# A nanobody meets a fungal HET domain

A phenylalanine sits on a strand of this target, part of a site otherwise rich in histidines and bordered by loops. The target is a heterokaryon incompatibility domain-containing protein from leotiomyceta, and the sequence may cover just one of its domains. The binder is a 120-residue nanobody.

Target: MSFKYDTLDPNQRQIRLLSIHRSIVGRGPIHCSLHTVSLDDSPEFEAISYVWGTEDATEHIFLDGNAFYVKPNVAKALYQLRRKSRRRIVWVDTICINQCDIDERNTQVPLMATIYTTAD

Starting nanobody: DVQLVESGGGLVQAGGSLGLSCAASGTISDILIVGWYRQAPGKQREMVATSDRSGTGYYADSAKGRFTISRDNAKNTVYLQMNSLKPEDTAVYYCNYWIKESPPIYDEYWGQGTQVTVSS

Predicted structure:
Amino acid sequence: MSFKYDTLDPNQRQIRLLSIHRSIVGRGPIHCSLHTVSLDDSPEFEAISYVWGTEDATEHIFLDGNAFYVKPNVAKALYQLRRKSRRRIVWVDTICINQCDIDERNTQVPLMATIYTTAD
Amino acid sequence: DVQLVESGGGLVQAGGSLGLSCAASGTISDILIVGWYRQAPGKQREMVATSDRSGTGYYADSAKGRFTISRDNAKNTVYLQMNSLKPEDTAVYYCNYWIKESPPIYDEYWGQGTQVTVSS
Repeated sequence: MSFKYDTLDPNQRQIRLLSIHRSIVGRGPIHCSLHTVSLDDSPEFEAISYVWGTEDATEHIFLDGNAFYVKPNVAKALYQLRRKSRRRIVWVDTICINQCDIDERNTQVPLMATIYTTAD
Repeated sequence: DVQLVESGGGLVQAGGSLGLSCAASGTISDILIVGWYRQAPGKQREMVATSDRSGTGYYADSAKGRFTISRDNAKNTVYLQMNSLKPEDTAVYYCNYWIKESPPIYDEYWGQGTQVTVSS
């Protein structure tokens, strides 16, 4: 069973946040989970900026226990952010927005300026 | 509140086979990822194999073609079948579970380890 996104409520300014779980050994695959928050609840998170790449999404991470494929530059950023002692809560558009859902993208893309100014 | 017990380790000659198992007990909710890691003396603990929620296996290069991970979700048990063993496979093998206790909380659990010794 592949990963499936939960529905966001467009009327409540909802976004998804990605938890990058800690790795005690500092090695092995990236384990992440998604959860939904409202921007109106003043959530704490970091927003990820990265250089756009042209490569295909050939790297996998584990998202909510399922393989989820990302571009190599996204995977590299997640590995660099992962810590041994704590999880990190981040926003990254290629994961936090369901890129296959046009209606969701139409409501999420206009929120991006607010997301970056709300981020830590 | 979750306990992991590995079994199946021991001494085996090069070229031989061993099957490891790891049973989880206690209050078990939603098992996401299960896996096997190993640590040889003087080396860092490294991933050997993981199984995602769908049962798809992912292997370190050193294990591909020789080791097979499987899981029995009804018994909360993960297995590692190790064939064509080499002295370089000598290590303490640890099982690793990722369990979703209460959304969005994930907990990582480790077993105490089982020794595998491969003699030449």

Every structure and outcome here is computed, and none is measured. Numbering runs sequentially along each chain, without an antibody scheme. In each round a script mutates the parent, the best nanobody so far, so mutated positions always belong to the binder.

## CDR2 and the edges of CDR3

Is the R53→E variant better, worse or tied with its parent? It is predicted to be worse. In CDR2, R53 hydrogen-bonds to the backbone of target D64 and lies against target G65. Glutamate keeps only the backbone-to-backbone bond with G65. Placing a negative charge near an aspartate probably adds to the cost.

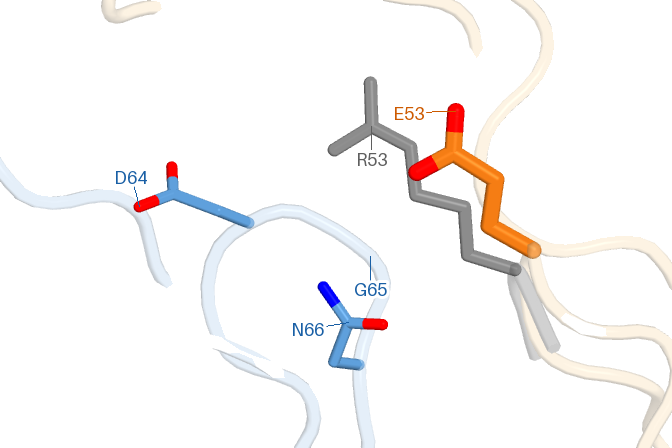
R53→E near target D64, G65 and N66, with the old side chain in gray, the new one in orange and target residues in blue. Here and below, any dashes link polar atoms that lie close in one sampled model; a bond that most other predictions lack is treated as absent in the text.

What's the verdict on E108→I? Very unfavourable, with much weaker predicted binding. This CDR3 glutamate only grazes target I24, and a hydrophobic neighbour might seem a natural match. Yet with isoleucine the nanobody has no reliable modelled placement. So slight an original contact doesn't explain the loss.

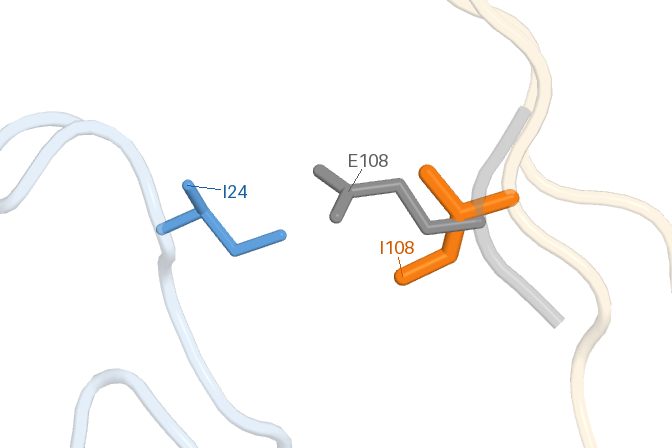
E108→I beside target I24.

Does the nanobody attach better after P103→E? No, it is expected to hold about as before. The CDR3 proline makes no lasting contact, and glutamate merely brushes target L34. The position seems too peripheral for the swap to matter.

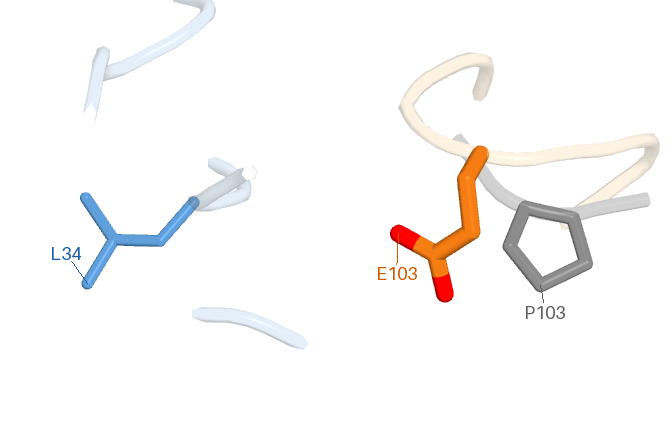
P103→E beside target L34.

Where does S54→A rank against the parent? Level with it in the prediction. Serine and alanine both just reach target M1 from CDR2, which suggests the hydroxyl contributes little.

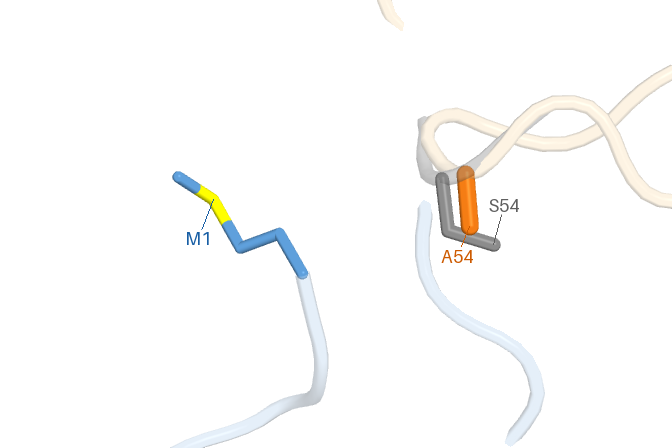
S54→A beside target M1.

Weaker or stronger with Y58→A? Much weaker, by the computation. The CDR2 tyrosine rests on target H60, F62 and A67, a strand surface well suited to a broad ring. Alanine's methyl group cannot cover that area, and no dependable pose emerges.

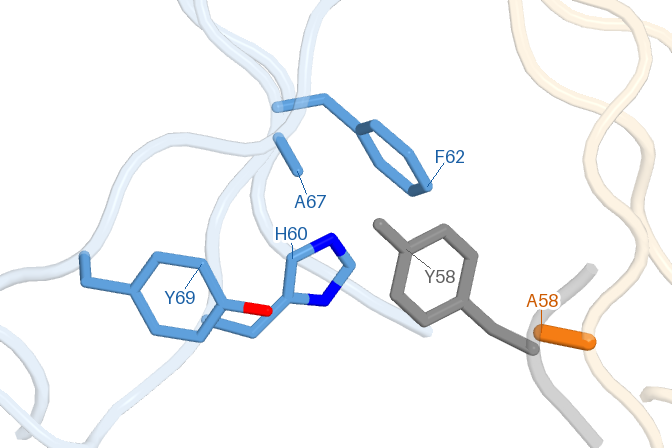
Y58→A with target H60, F62, A67 and Y69.

Does E108→L come out ahead, behind or even? Far behind in the model. As with isoleucine, the glancing contact with target I24 gives way to an uncertain pose. A medium-sized aliphatic side chain appears to suit this spot poorly, wherever it branches.

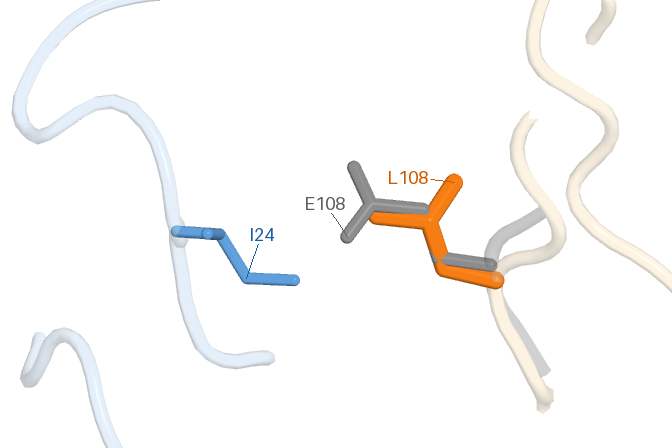
E108→L beside target I24.

How does Y58→S fare? Predicted binding falls sharply. Serine offers a hydroxyl, as tyrosine does, but no ring to lay across target H60, F62 and A67, and again the complex cannot be placed with confidence. Together with the alanine result, this points to the ring as the part that counts.

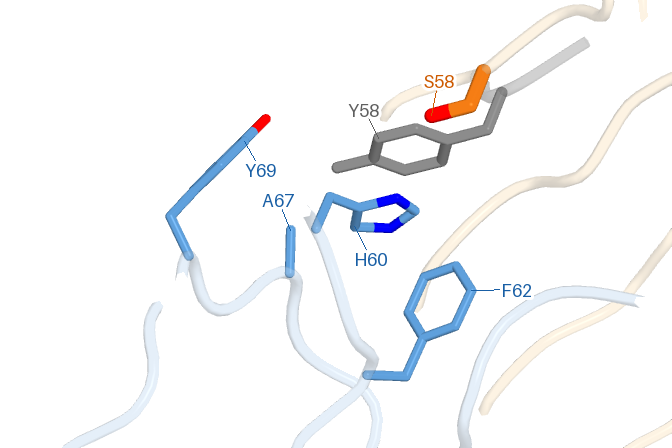
Y58→S with target H60, F62, A67 and Y69.

## CDR3 and the histidine face

Does W98→G improve the hold on the target? No, the modelled hold is about the same. That is surprising, because the CDR3 tryptophan leans on target H21 and H31 and glycine makes no stable contact. The binder's Y106 also lets go of target S33 and D64.

New contacts may compensate: binder K100 forms a salt bridge with target D64, while binder Y37 and P103 settle against target V25 and H35, respectively. The starting design remains the parent.

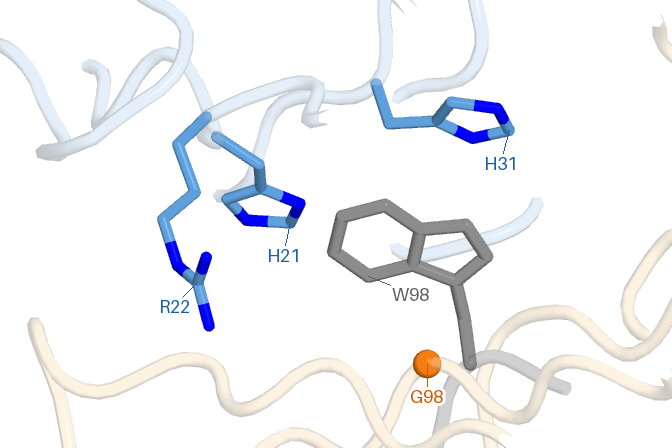
W98→G with target H21, R22 and H31.

How should E108→W be ranked? Above the parent in predicted binding. Where glutamate skimmed target I24, tryptophan packs against both I24 and H31. Binder W110 joins it on I24 and binder Y37 meets target V25. These gains apparently outweigh losing the hydrogen bond from binder Q44 to target R27 and the packing of binder Y106 on target D64.

Hydrophobicity alone cannot be the reason, given isoleucine and leucine. More likely, the wide, flat indole can span the loop residue and the strand histidine. W108 carries forward.

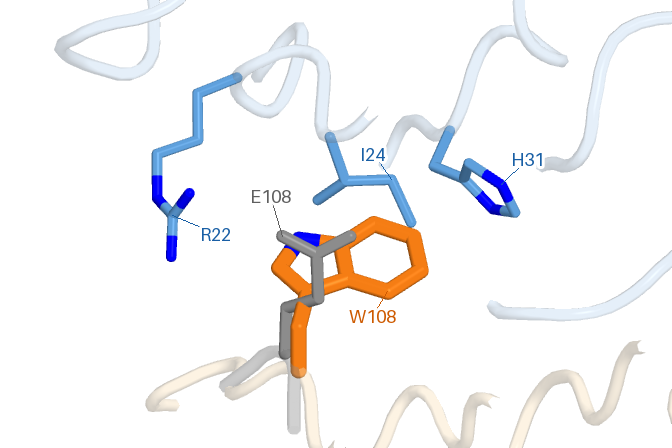
E108→W with target R22, I24 and H31.

Stronger or weaker after P104→Y? Stronger, the model predicts. This CDR3 proline touched target H35 in the starting design but has no persistent contact in the current parent. Tyrosine packs on H35 and makes a backbone hydrogen bond to target R87, and binder Y106 now reaches H35 too. An aromatic ring is a good partner for histidine, and removing proline may also let the loop adjust. Y104 joins the parent.

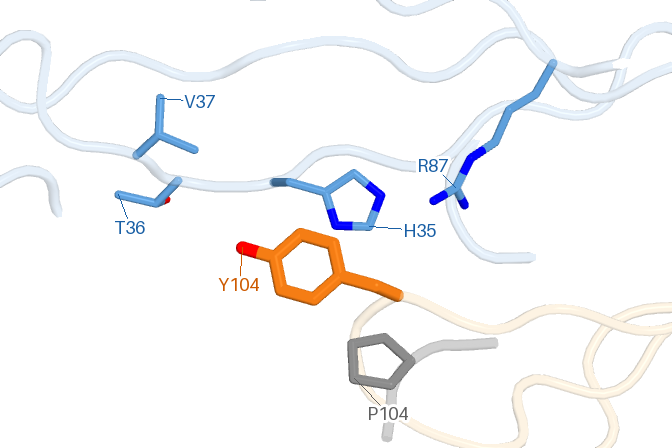
P104→Y with target H35, T36, V37 and R87.

Is the reversal W108→E a win, a loss or a tie? A large predicted loss. Packing on target I24 and H31 dwindles to light touches on R22, S23 and I24. Binder W110 slips from target I24 to V25, and binder Y106 leaves target H35. Gains elsewhere, including a hydrogen bond from binder W98 to target H31, don't make up for it. The tryptophan seems to support its neighbours' contacts as well as its own.

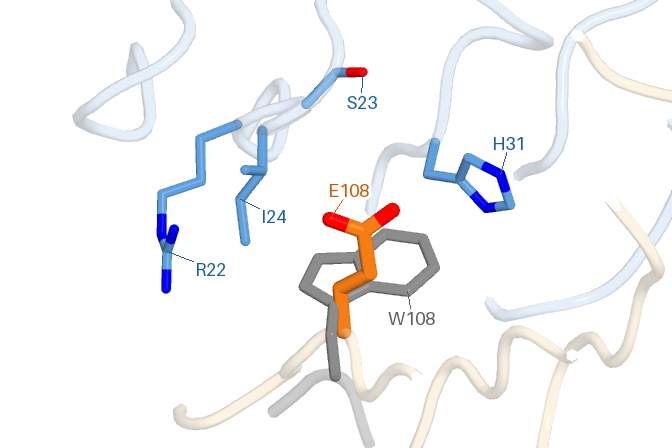
W108→E with target R22, S23, I24 and H31.

## CDR1 and CDR2 around target F62

What does S54→A do in this newer parent? It is neutral, with computed binding essentially unchanged. Either side chain still only skims target M1, so the changes in CDR3 seem to leave this position on the fringe. Serine stays.

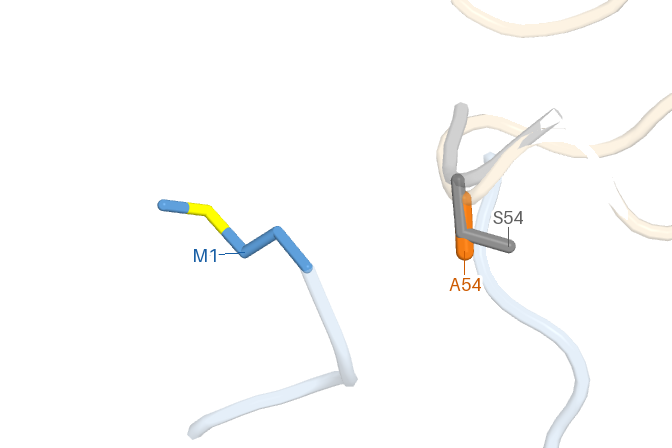
S54→A next to target M1.

Will the nanobody grip better with I33→T? Yes, it is predicted to. The CDR1 isoleucine nestles against target H31, F62 and G65. Threonine, similarly branched, keeps that packing and adds a hydrogen bond to H31. Nearby, binder T50 gains contact with target F62 and binder D52 bonds to the backbone of target A67, although binder Y106 loses its hydrogen bond to target D64.

The likely lesson is that a partly polar niche rewards a side chain that both fits and bonds. T33 is kept.

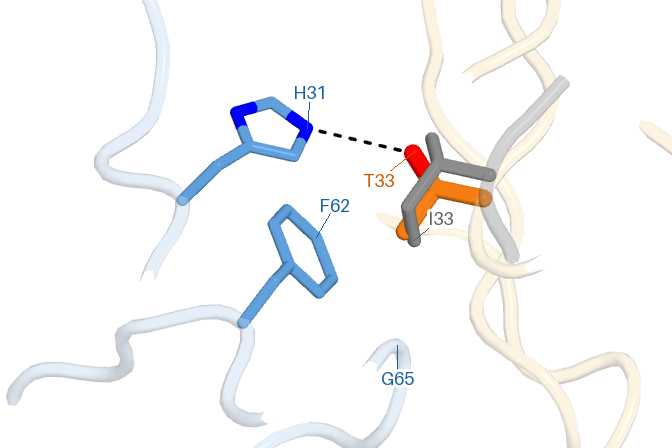
I33→T with target H31, F62 and G65.

Where does D52→E place? Far below the parent in the prediction. The CDR2 aspartate packs on target F62 and N66 while bonding to the backbone of A67. With glutamate the pose shifts, leaving only faint contact with target G65 and N66. The charge is identical, so the extra methylene probably overshoots a snug fit.

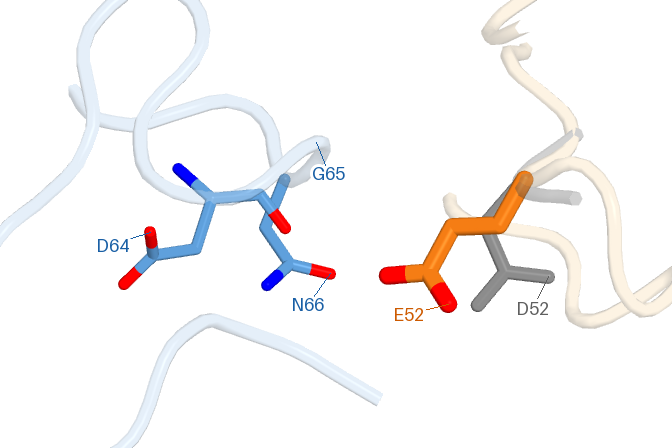
D52→E near target D64, G65 and N66, with the old binder laid onto the new pose.

## The CDR3 and CDR1 flanks of the strands

Does Y106→S weaken or strengthen binding? It weakens the modelled binding greatly. The CDR3 tyrosine stretches over target H21, S33 and H35, whereas serine hardly reaches the first two and misses H35. The hydrogen bond from binder T33 to target H31 also disappears, suggesting the disturbance spreads to CDR1.

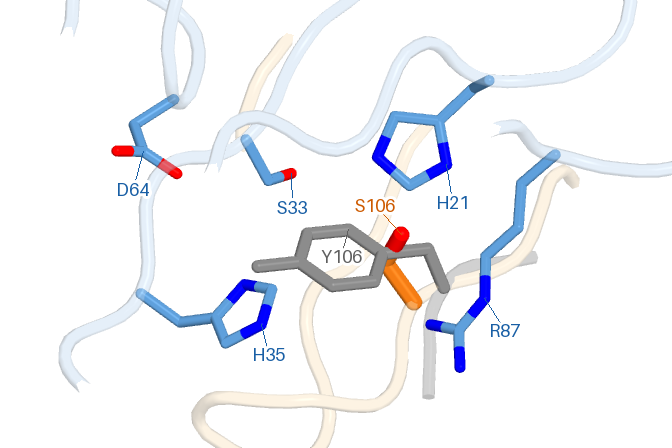
Y106→S with target H21, S33, H35, D64 and R87.

Better, worse or even with Y106→R? Worse in the prediction, though by less than serine. Arginine is long enough to keep packing on target H21 and S33, and it adds a salt bridge to target D64, but it gives up H35. Covering the histidines with a ring appears to be worth more than that charge pair.

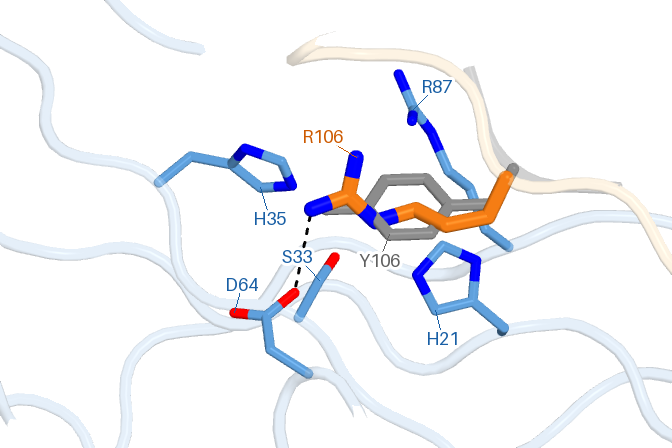
Y106→R with target H21, S33, H35, D64 and R87.

What's the call on L32→I? Strongly unfavourable for computed binding. The CDR1 leucine rests against target D64, while isoleucine rests against G65. Binder T33 and D52 lose their hydrogen bonds to target H31 and A67, respectively, and binder Y106 comes off target H35. The two residues are isomers, so shape is the likely cause: branching next to the backbone may nudge the loop out of position.

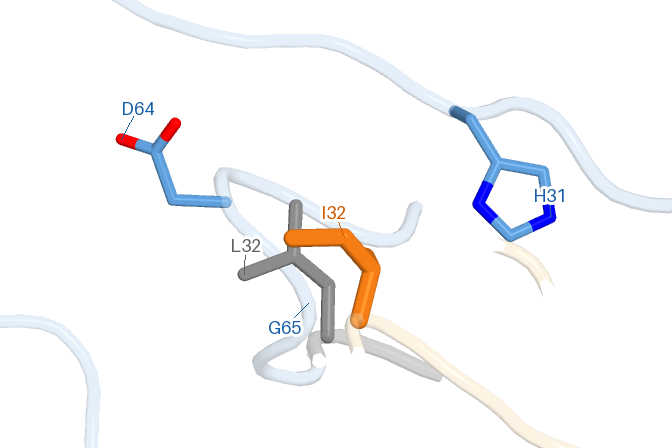
L32→I with target H31, D64 and G65.

Does I105→L make for a firmer attachment? No, it is expected to be about as firm. Neither side chain at this CDR3 position keeps in touch with the target, which probably explains why exchanging isomers is harmless here. Binder Y106 regains its hydrogen bond to target D64 without a clear benefit, and isoleucine stays.

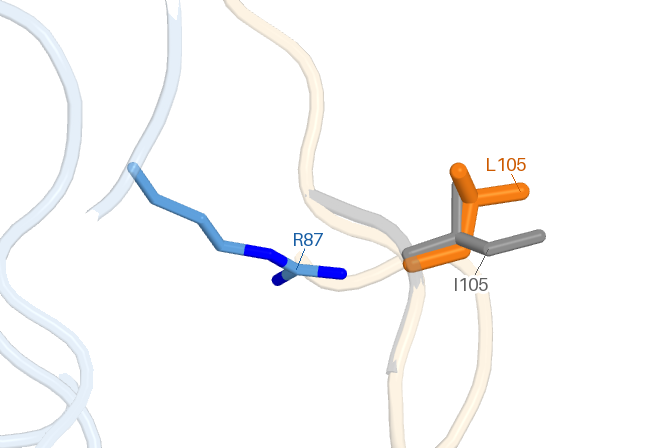
I105→L near target R87.

How does W108→E rank now that the parent carries T33? Below it in predicted binding, though less steeply than before. Glutamate finds a hydrogen bond to the backbone of target I24, and binder Q44 bonds to target R27 again. But the indole's packing on I24 and H31 is gone, and binder L32, Y37 and M47 change or lose partners. Polar bonds seem only a partial substitute for the ring, so W108 remains.

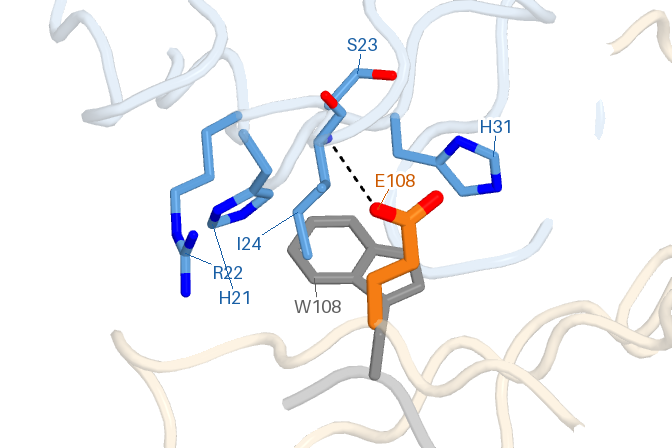
W108→E with target H21, R22, S23, I24 and H31.

## The whole interface

The best design combines I33→T, P104→Y and E108→W. It is predicted to bind far better than the starting nanobody, with a confidently modelled interface.

Final nanobody: DVQLVESGGGLVQAGGSLGLSCAASGTISDILTVGWYRQAPGKQREMVATSDRSGTGYYADSAKGRFTISRDNAKNTVYLQMNSLKPEDTAVYYCNYWIKESPYIYDWYWGQGTQVTVSS

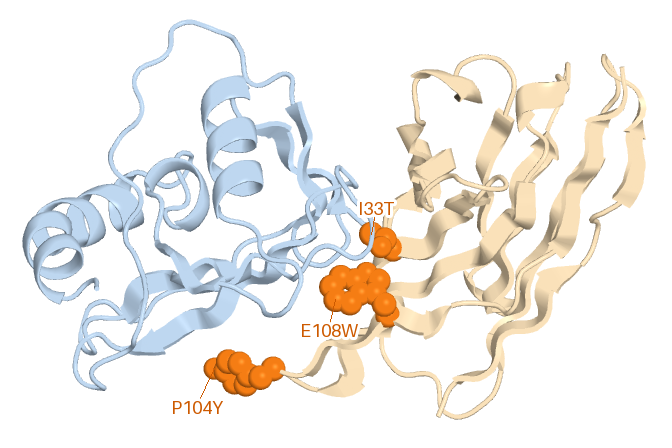
The final complex, with the target in pale blue, the binder in pale orange and side chains that differ from the start as orange spheres.

The predictions favor aromatic rings spread over this target's strands: binder Y58 on target H60, F62 and A67, binder Y104 on target H35, binder Y106 across target H21, S33 and H35, and binder W108 bridging target I24 and H31. Between these patches they favor precise shapes, with leucine at binder position 32, a hydrogen-bonding threonine at 33 and a short aspartate at 52. At 53, beside target D64, arginine is preferred to glutamate.

Binder positions 54, 98, 103 and 105 tolerate the swaps tried, although 98 does so with rearranged contacts. The changes the predictions argue against are shrinking Y58 or Y106, trading the ring at 106 or 108 for a charge, putting isoleucine or leucine at 108, and assuming that a conservative swap is safe at 32 or 52.